# Reading an antibody interface on a BON domain

The surface this antibody Fv covers is a helical face, with neighbouring strand and loop segments, on a BON domain-containing protein from Rhizobiaceae. All structures and binding effects described here are computed, and none is measured.

Target: MVFKPATFHELPPTIEVENPTQAMLETAVADALGSDSALDATGVSVVARGATITLSGSVLTDEEVVRAIEVASRIDGVKRVDNRLSAQSPNLAWRGELN

Starting design: VH: EVQLQQSGAELVRPGASVKLSCTASGFTHPVRVLHWVKQRPEQGLEWIGRILPGYDIIRYAPKFQDKATITADTSSNTAYLQLSSLTSEDTAVYYCTREGFDPLTSLAYWGQGTTLTVSS VL: DIQMTQTTSSLSASLGDRVTISCRASQDINALLNWYQQKPDGTVKLLIYYASNLQSGVPSRFSGSGSGTDYSLTISNLEQEDIATYFCQQSYSPTTTFGGGTKLEIK

Predicted starting complex, target first:
Amino acid sequence: MVFKPATFHELPPTIEVENPTQAMLETAVADALGSDSALDATGVSVVARGATITLSGSVLTDEEVVRAIEVASRIDGVKRVDNRLSAQSPNLAWRGELN
Amino acid sequence: EVQLQQSGAELVRPGASVKLSCTASGFTHPVRVLHWVKQRPEQGLEWIGRILPGYDIIRYAPKFQDKATITADTSSNTAYLQLSSLTSEDTAVYYCTREGFDPLTSLAYWGQGTTLTVSS
Amino acid sequence: DIQMTQTTSSLSASLGDRVTISCRASQDINALLNWYQQKPDGTVKLLIYYASNLQSGVPSRFSGSGSGTDYSLTISNLEQEDIATYFCQQSYSPTTTFGGGTKLEIK
């Protein structure tokens, strides 16, 4: 066991950080959304509470709302996705110029 | 292994309603858009609409807006198509079909079809 | 709605032939065009997606091409099991639509 004397850079703020498991889940979901080719996720916010992901903010189309839910729902550790997204142009549907 | 199993053939009278079912099995990711498609005898395929199960995100083709109601029960992995005010034009085979996860892949999985006959 | 037109409703060909089935969209659909095979028993499966991508498990004698409004499905080295009706479908619009179908028969 290696123990260092307490210094302010190793302080209680590290211990007071939010639940690290939820932050990891938020990051995994956000990374998956940001890398998905059928979706522009720049307007999407991701919040985890337990195994539930809440998606909020906006995307361009209703098809992107659906896509965001599908992508988030398949991430390991996610049991439920709560949808709070809105679509800027709900009836515009252009899915995926993928390479 | 991956399967969409549809309910059996129906014979109904004009003016009635019918509810067709489609049960998904073998899918590792249950949250996926499911579609309904109509095919009248010796005719082409017509898209009815789609649902994202569990979220009530539903879209209908304009022709079916007042004819069809799509619902889903996530606890049983079953989607439903209800058709109202049946006429002879509703006599058809009805397919459920599910998208693949790849966003370019469209209707990758198909049920076997359910024959509906509307006869007086 | 985007209209999908398959002007040839029925096509006869011999075993071993190369056949081409055409599909036209009423507007540019940016290659968001899929092909389906319906066997005589009613079984439907996806053959081609995004104009030219072969679905897993589909024989390589099937190929797709096209862009803009004009698309085609080609079957090389026609086999008995290819007796079916072939449908195109646009997935560009949120209200997806199918072509009228092309029934392929073997002489």

Numbering runs sequentially along each chain, without an antibody numbering scheme. Each trial alters the template, meaning the best design so far.

## The heavy-chain CDR3 and CDR1 loops

What does heavy-chain T105Y do?

Prediction: It scores level with the template and is not kept. Thr105 has no stable contact, whereas tyrosine lies against target Arg95. Heavy-chain Pro103 loses target Ala38 and Arg67, however, so gains and losses may cancel.

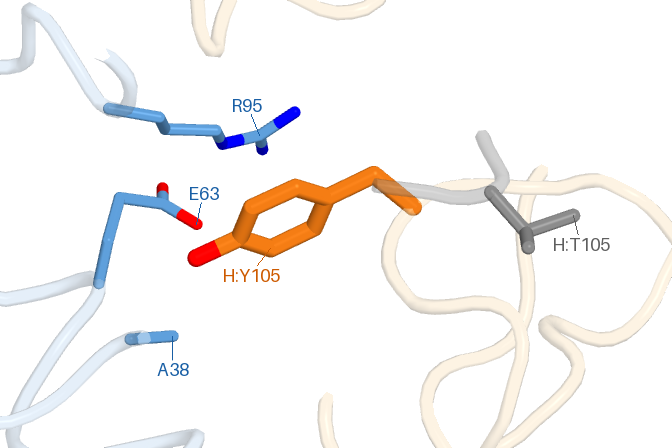
Heavy-chain T105Y with target Ala38, Glu63 and Arg95; in close-ups, the old side chain is gray, the new one orange and the target blue. These views use one predicted model apiece and draw its polar contacts as dashes; some don't hold up in repeat predictions, and the text doesn't count them.

How does heavy-chain E99Y fare?

Prediction: Predicted affinity is higher, and this becomes the template. Glu99 sits near target Glu70, another negative charge. Tyrosine makes no lasting contact here, so the gain probably comes from relieving repulsion.

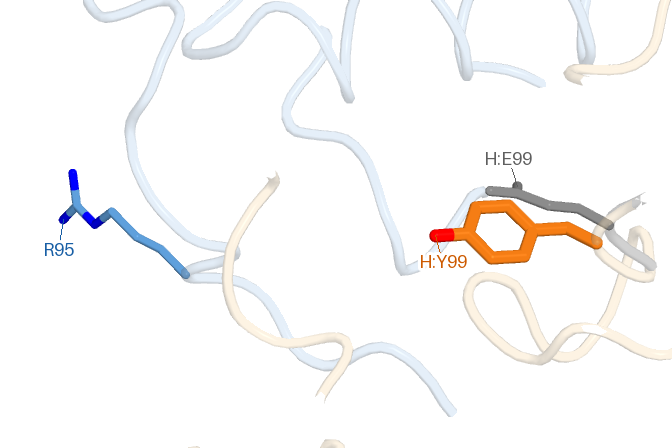
Heavy-chain E99Y with target Arg95.

What follows from heavy-chain H29Y and R32E together?

Prediction: The pair scores below the template. Tyr29 rests on target Arg74, as histidine does. Arg32, although near positive target Arg67, forms a salt bridge with target Glu70, while Glu32 only grazes Arg74. Losing that bridge is a plausible cause, but neither substitution is tested alone.

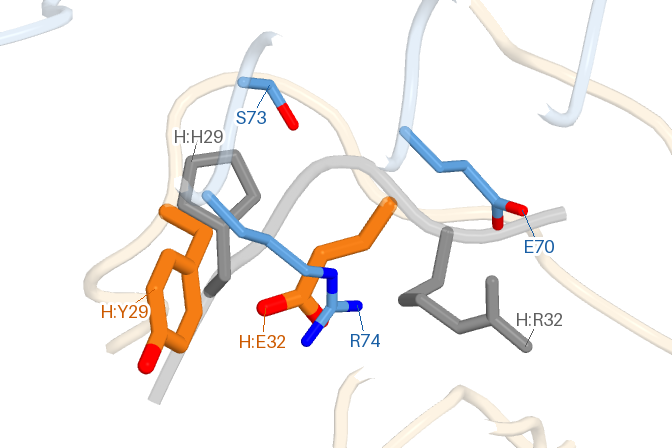
Heavy-chain H29Y and R32E with target Glu70, Ser73 and Arg74.

## The face of the target helix

What about heavy-chain L52A with light-chain L32R?

Prediction: Predicted affinity is far lower. In the template, Leu52 nestles against target Val66, Ile69 and Glu70, and light-chain Leu32 against target Trp94. The variant has no reliable modelled placement. Shrinking one nonpolar side chain or charging the other could each cost packing.

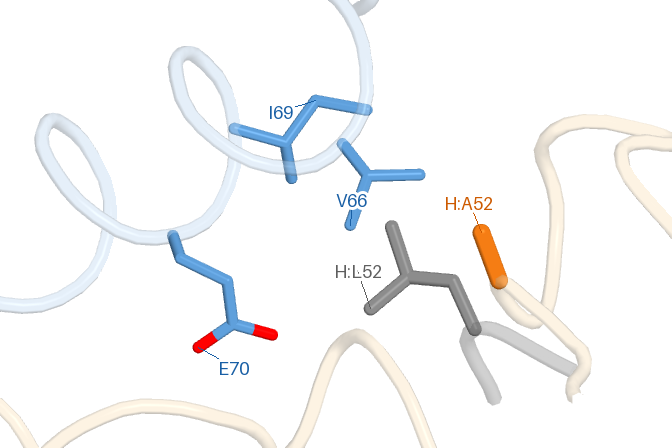
Heavy-chain L52A with target Val66, Ile69 and Glu70.

How does heavy-chain L52Y do alongside light-chain Y50W?

Prediction: This pair scores far below the template and finds no dependable binding arrangement. Light-chain Tyr50 only brushes target Glu97 and Asn99, while Leu52 is well packed. A tyrosine ring may fit the helix poorly, though the tryptophan could also contribute.

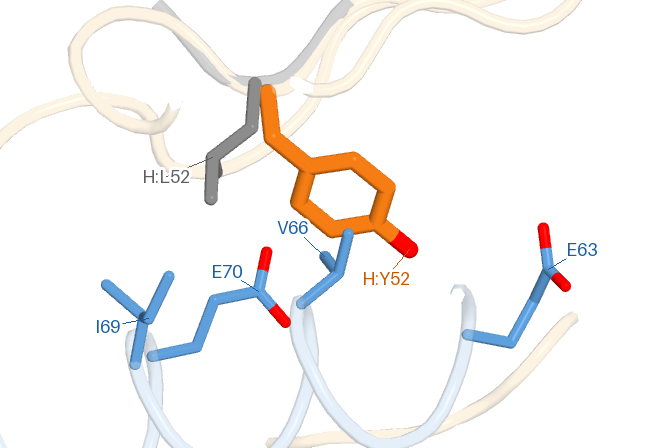
Heavy-chain L52Y laid onto the template's pose, with target Glu63, Val66, Ile69 and Glu70.

What is the effect of heavy-chain R32V?

Prediction: Predicted affinity falls a long way. Arg32 both lies against target Glu70 and pairs with its charge; with valine, the complex cannot be modelled confidently. Together with the R32E trial, this suggests that a long, positive side chain suits the position.

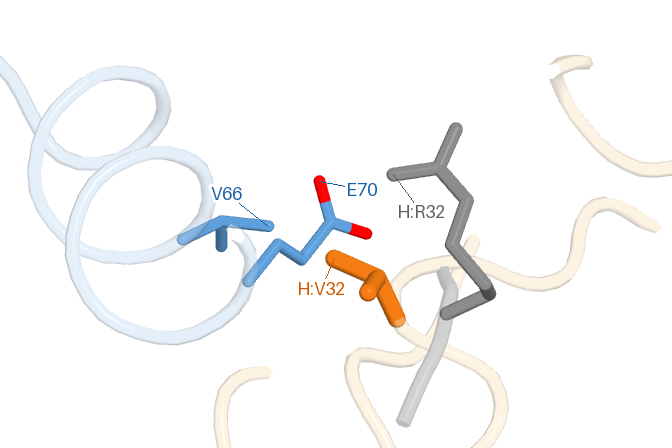
Heavy-chain R32V laid onto the template's pose, with target Val66 and Glu70.

Where does heavy-chain I57K leave the design?

Prediction: It scores far below the template. Ile57 makes a nonpolar contact with target Val66, and the lysine variant has no convincing pose. A charged group is probably a poor partner for this hydrophobic spot.

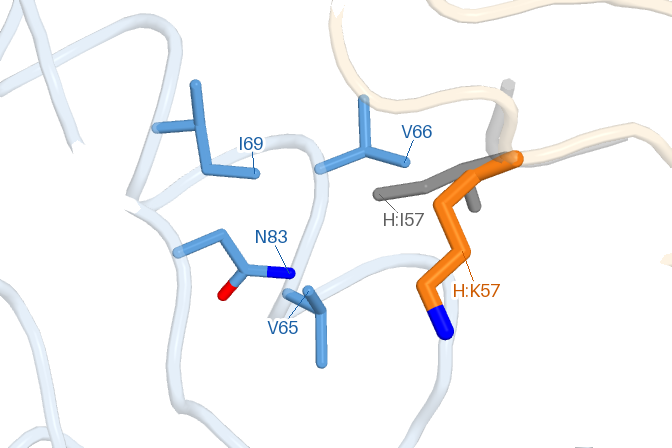
Heavy-chain I57K laid onto the template's pose, with target Val65, Val66, Ile69 and Asn83.

## The light-chain CDR3 and the target loop

What happens with heavy-chain L52F and light-chain P94R?

Prediction: Predicted affinity is much lower. Phe52 keeps target Val66 and Ile69 but loses Glu70. Light-chain Pro94 touches target Glu63, Leu92 and Ala93, whereas arginine meets Asn91 and forms a backbone hydrogen bond with it. Heavy-chain Arg59 also loses its salt bridge to target Glu63 and its bond to the Pro90 backbone. Either substitution could drive this rearrangement.

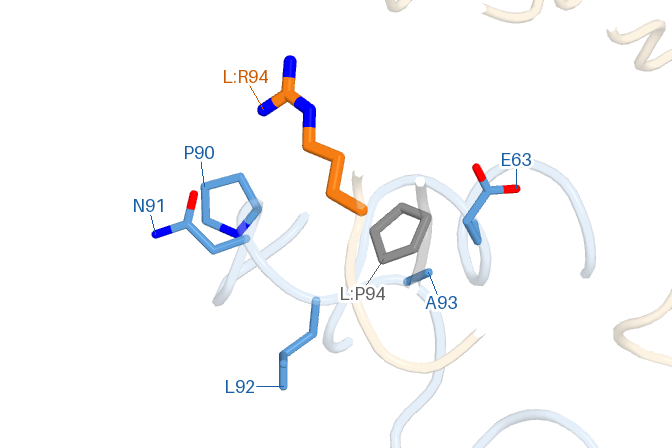
Light-chain P94R with target Glu63, Pro90, Asn91, Leu92 and Ala93.

What comes of light-chain Y92E?

Prediction: The variant scores below the template. Tyr92 rests on target Ala93 and shares a backbone hydrogen bond with target Trp94, while glutamate holds no stable contact. Glutamate has the same backbone groups, so the ring presumably helps position them against the loop.

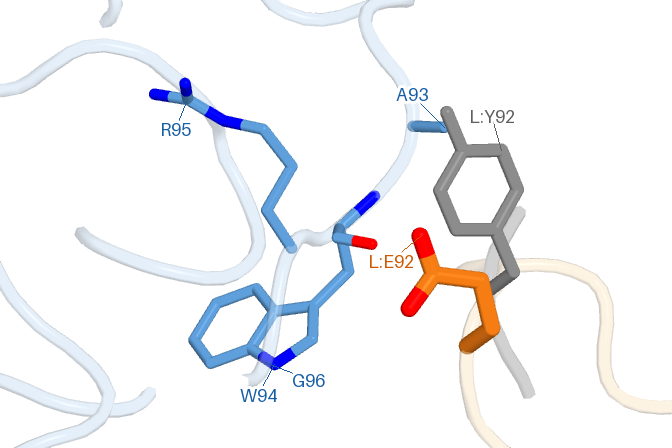
Light-chain Y92E with target Ala93, Trp94, Arg95 and Gly96.

What about heavy-chain F101L with light-chain P94A?

Prediction: The pair scores above the template and replaces it. Phe101 lies across target Arg67, Glu70, Val71 and Arg74, whereas leucine only skims the arginines. Ala94 trades proline's contacts for packing and a backbone hydrogen bond with target Asn91. Heavy-chain Tyr99 now packs against and hydrogen-bonds to target Trp94, and heavy-chain Asp102 bonds to target Ser37.

These gains may outweigh the lost packing, but neither substitution can take sole credit. Arg94 also forms the Asn91 bond, so that bond does not guarantee improvement.

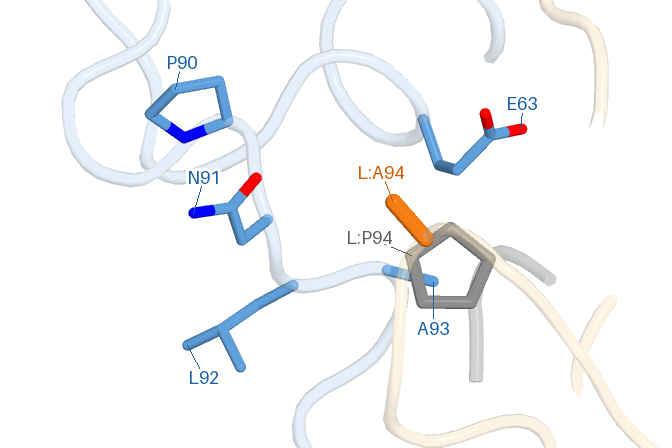
Light-chain P94A with target Glu63, Pro90, Asn91, Leu92 and Ala93.

## The helix and its flanking loops

How do heavy-chain L52F and L104P fare together?

Prediction: Predicted affinity is far lower, and no trustworthy pose emerges. In the template, Leu52 covers the helix and Leu104 touches target Ala38, Gly96 and Glu97. The ring may disturb the first site, or proline may reshape CDR3 at the second.

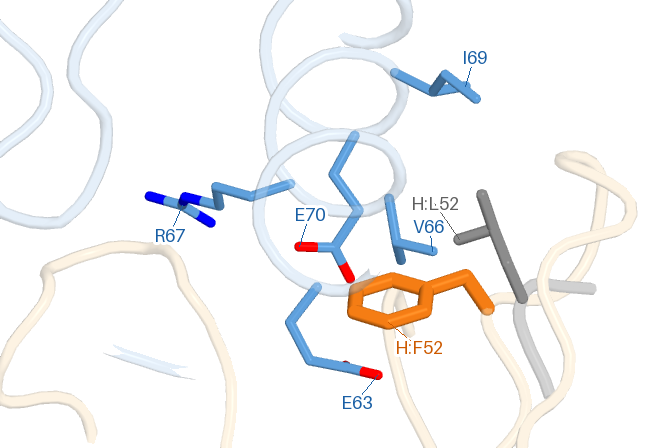
Heavy-chain L52F laid onto the template's pose, with target Glu63, Val66, Arg67, Ile69 and Glu70.

What do heavy-chain Y99L and light-chain S93I do?

Prediction: They score far below the template. Leu99 has neither tyrosine's packing nor its hydrogen bond with target Trp94, and the neighbouring contacts of heavy-chain Asp102 and Pro103 erode. Ile93, like serine, only grazes target Asn91, Leu92 and Ala93. The loss of tyrosine is the likelier cause, though it is not isolated.

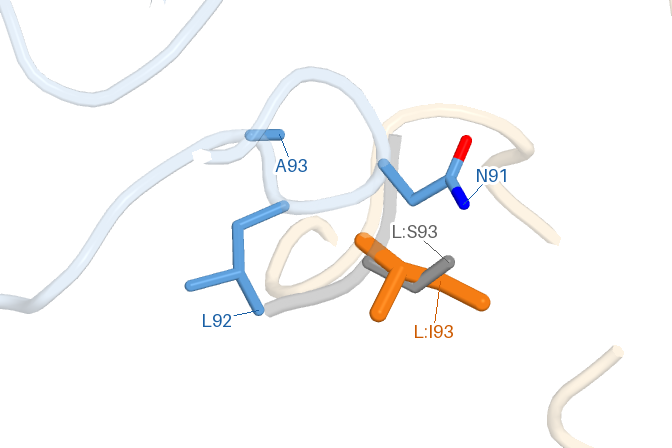
Light-chain S93I with target Asn91, Leu92 and Ala93.

What follows from heavy-chain L52K with P103M?

Prediction: Predicted affinity drops sharply, and the Fv cannot be placed with confidence. Lysine puts a charge where Leu52 meets target Val66 and Ile69. Methionine replaces a rigid proline resting on target Ala38, Arg67 and Trp94. Either could be responsible.

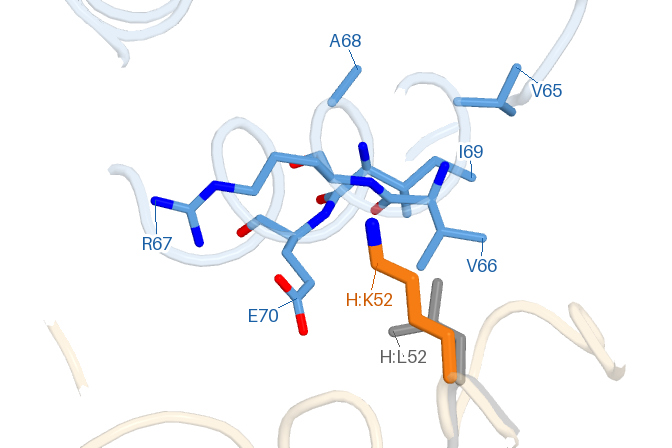
Heavy-chain L52K laid onto the template's pose, with target Val66, Arg67, Ile69 and Glu70.

What is the effect of heavy-chain L52N?

Prediction: It scores far below the template, with no reliable pose. Asparagine is close to leucine in size but polar, so this lone substitution suggests that target Val66 and Ile69 need a hydrophobic partner.

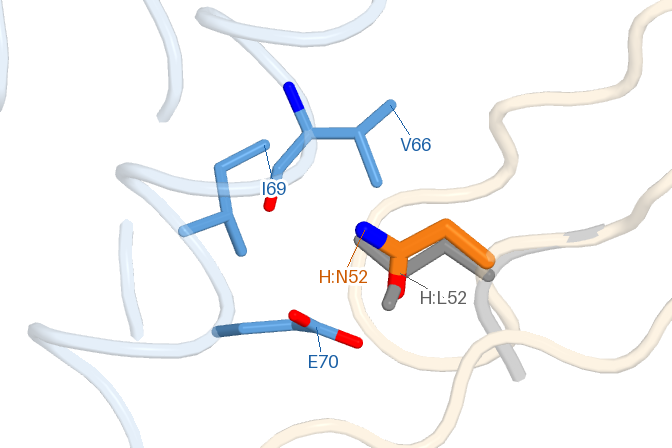
Heavy-chain L52N laid onto the template's pose, with target Val66, Ile69 and Glu70.

How does heavy-chain L52M do with light-chain S93D?

Prediction: Predicted affinity is much lower. Methionine keeps leucine's contacts with target Val66, Ile69 and Glu70, and Asp93, like serine, only brushes the target loop, so local contacts do not explain the drop. Elsewhere some contacts form, but heavy-chain Tyr99 and Asp102 lose their hydrogen bonds to target Trp94 and Ser37.

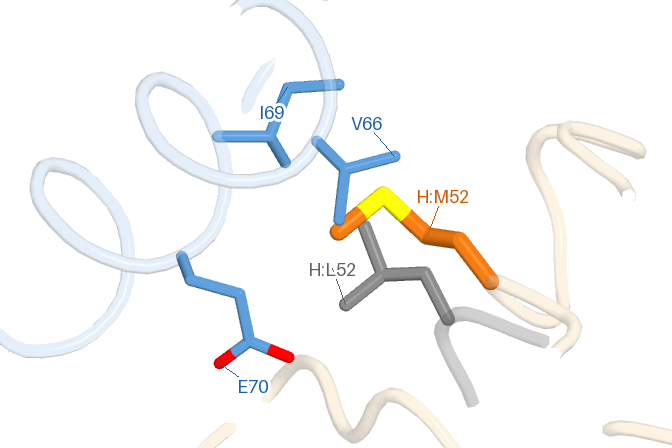
Heavy-chain L52M with target Val66, Ile69 and Glu70.

## The whole interface

The best design carries heavy-chain E99Y and F101L with light-chain P94A. It scores far above the starting design, and its interface is modelled with confidence.

Final design: VH: EVQLQQSGAELVRPGASVKLSCTASGFTHPVRVLHWVKQRPEQGLEWIGRILPGYDIIRYAPKFQDKATITADTSSNTAYLQLSSLTSEDTAVYYCTRYGLDPLTSLAYWGQGTTLTVSS VL: DIQMTQTTSSLSASLGDRVTISCRASQDINALLNWYQQKPDGTVKLLIYYASNLQSGVPSRFSGSGSGTDYSLTISNLEQEDIATYFCQQSYSATTTFGGGTKLEIK

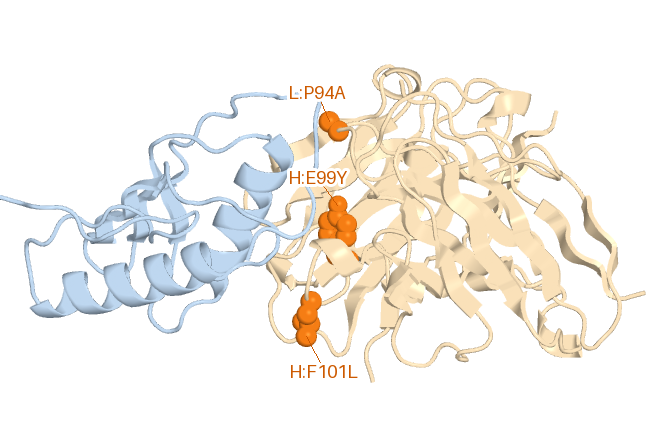
The final complex, with the target pale blue, the binder pale orange and side chains that differ from the start as orange spheres.

On the target helix, the predictions favor hydrophobic cover for Val66 and Ile69 from heavy-chain Leu52, Ile57 and Tyr55. Every design replacing Leu52 scores far lower, although only asparagine is tested alone. Heavy-chain Arg50 and Arg59 supply positive partners for target Glu63 and Asp62. Heavy-chain Arg32 also appears worth keeping, though its salt bridge to target Glu70 is not among the final contacts.

Along the target loop from Asn91 to Glu97, the predictions favor tyrosine at heavy-chain position 99 against Trp94, and backbone pairing through light-chain Tyr92 and Ala94. The alanine is supported only in combination with heavy-chain Leu101.

They disfavor acidic side chains near target Glu70, lysine or asparagine against the helix's hydrophobic patch, and glutamate in place of light-chain Tyr92.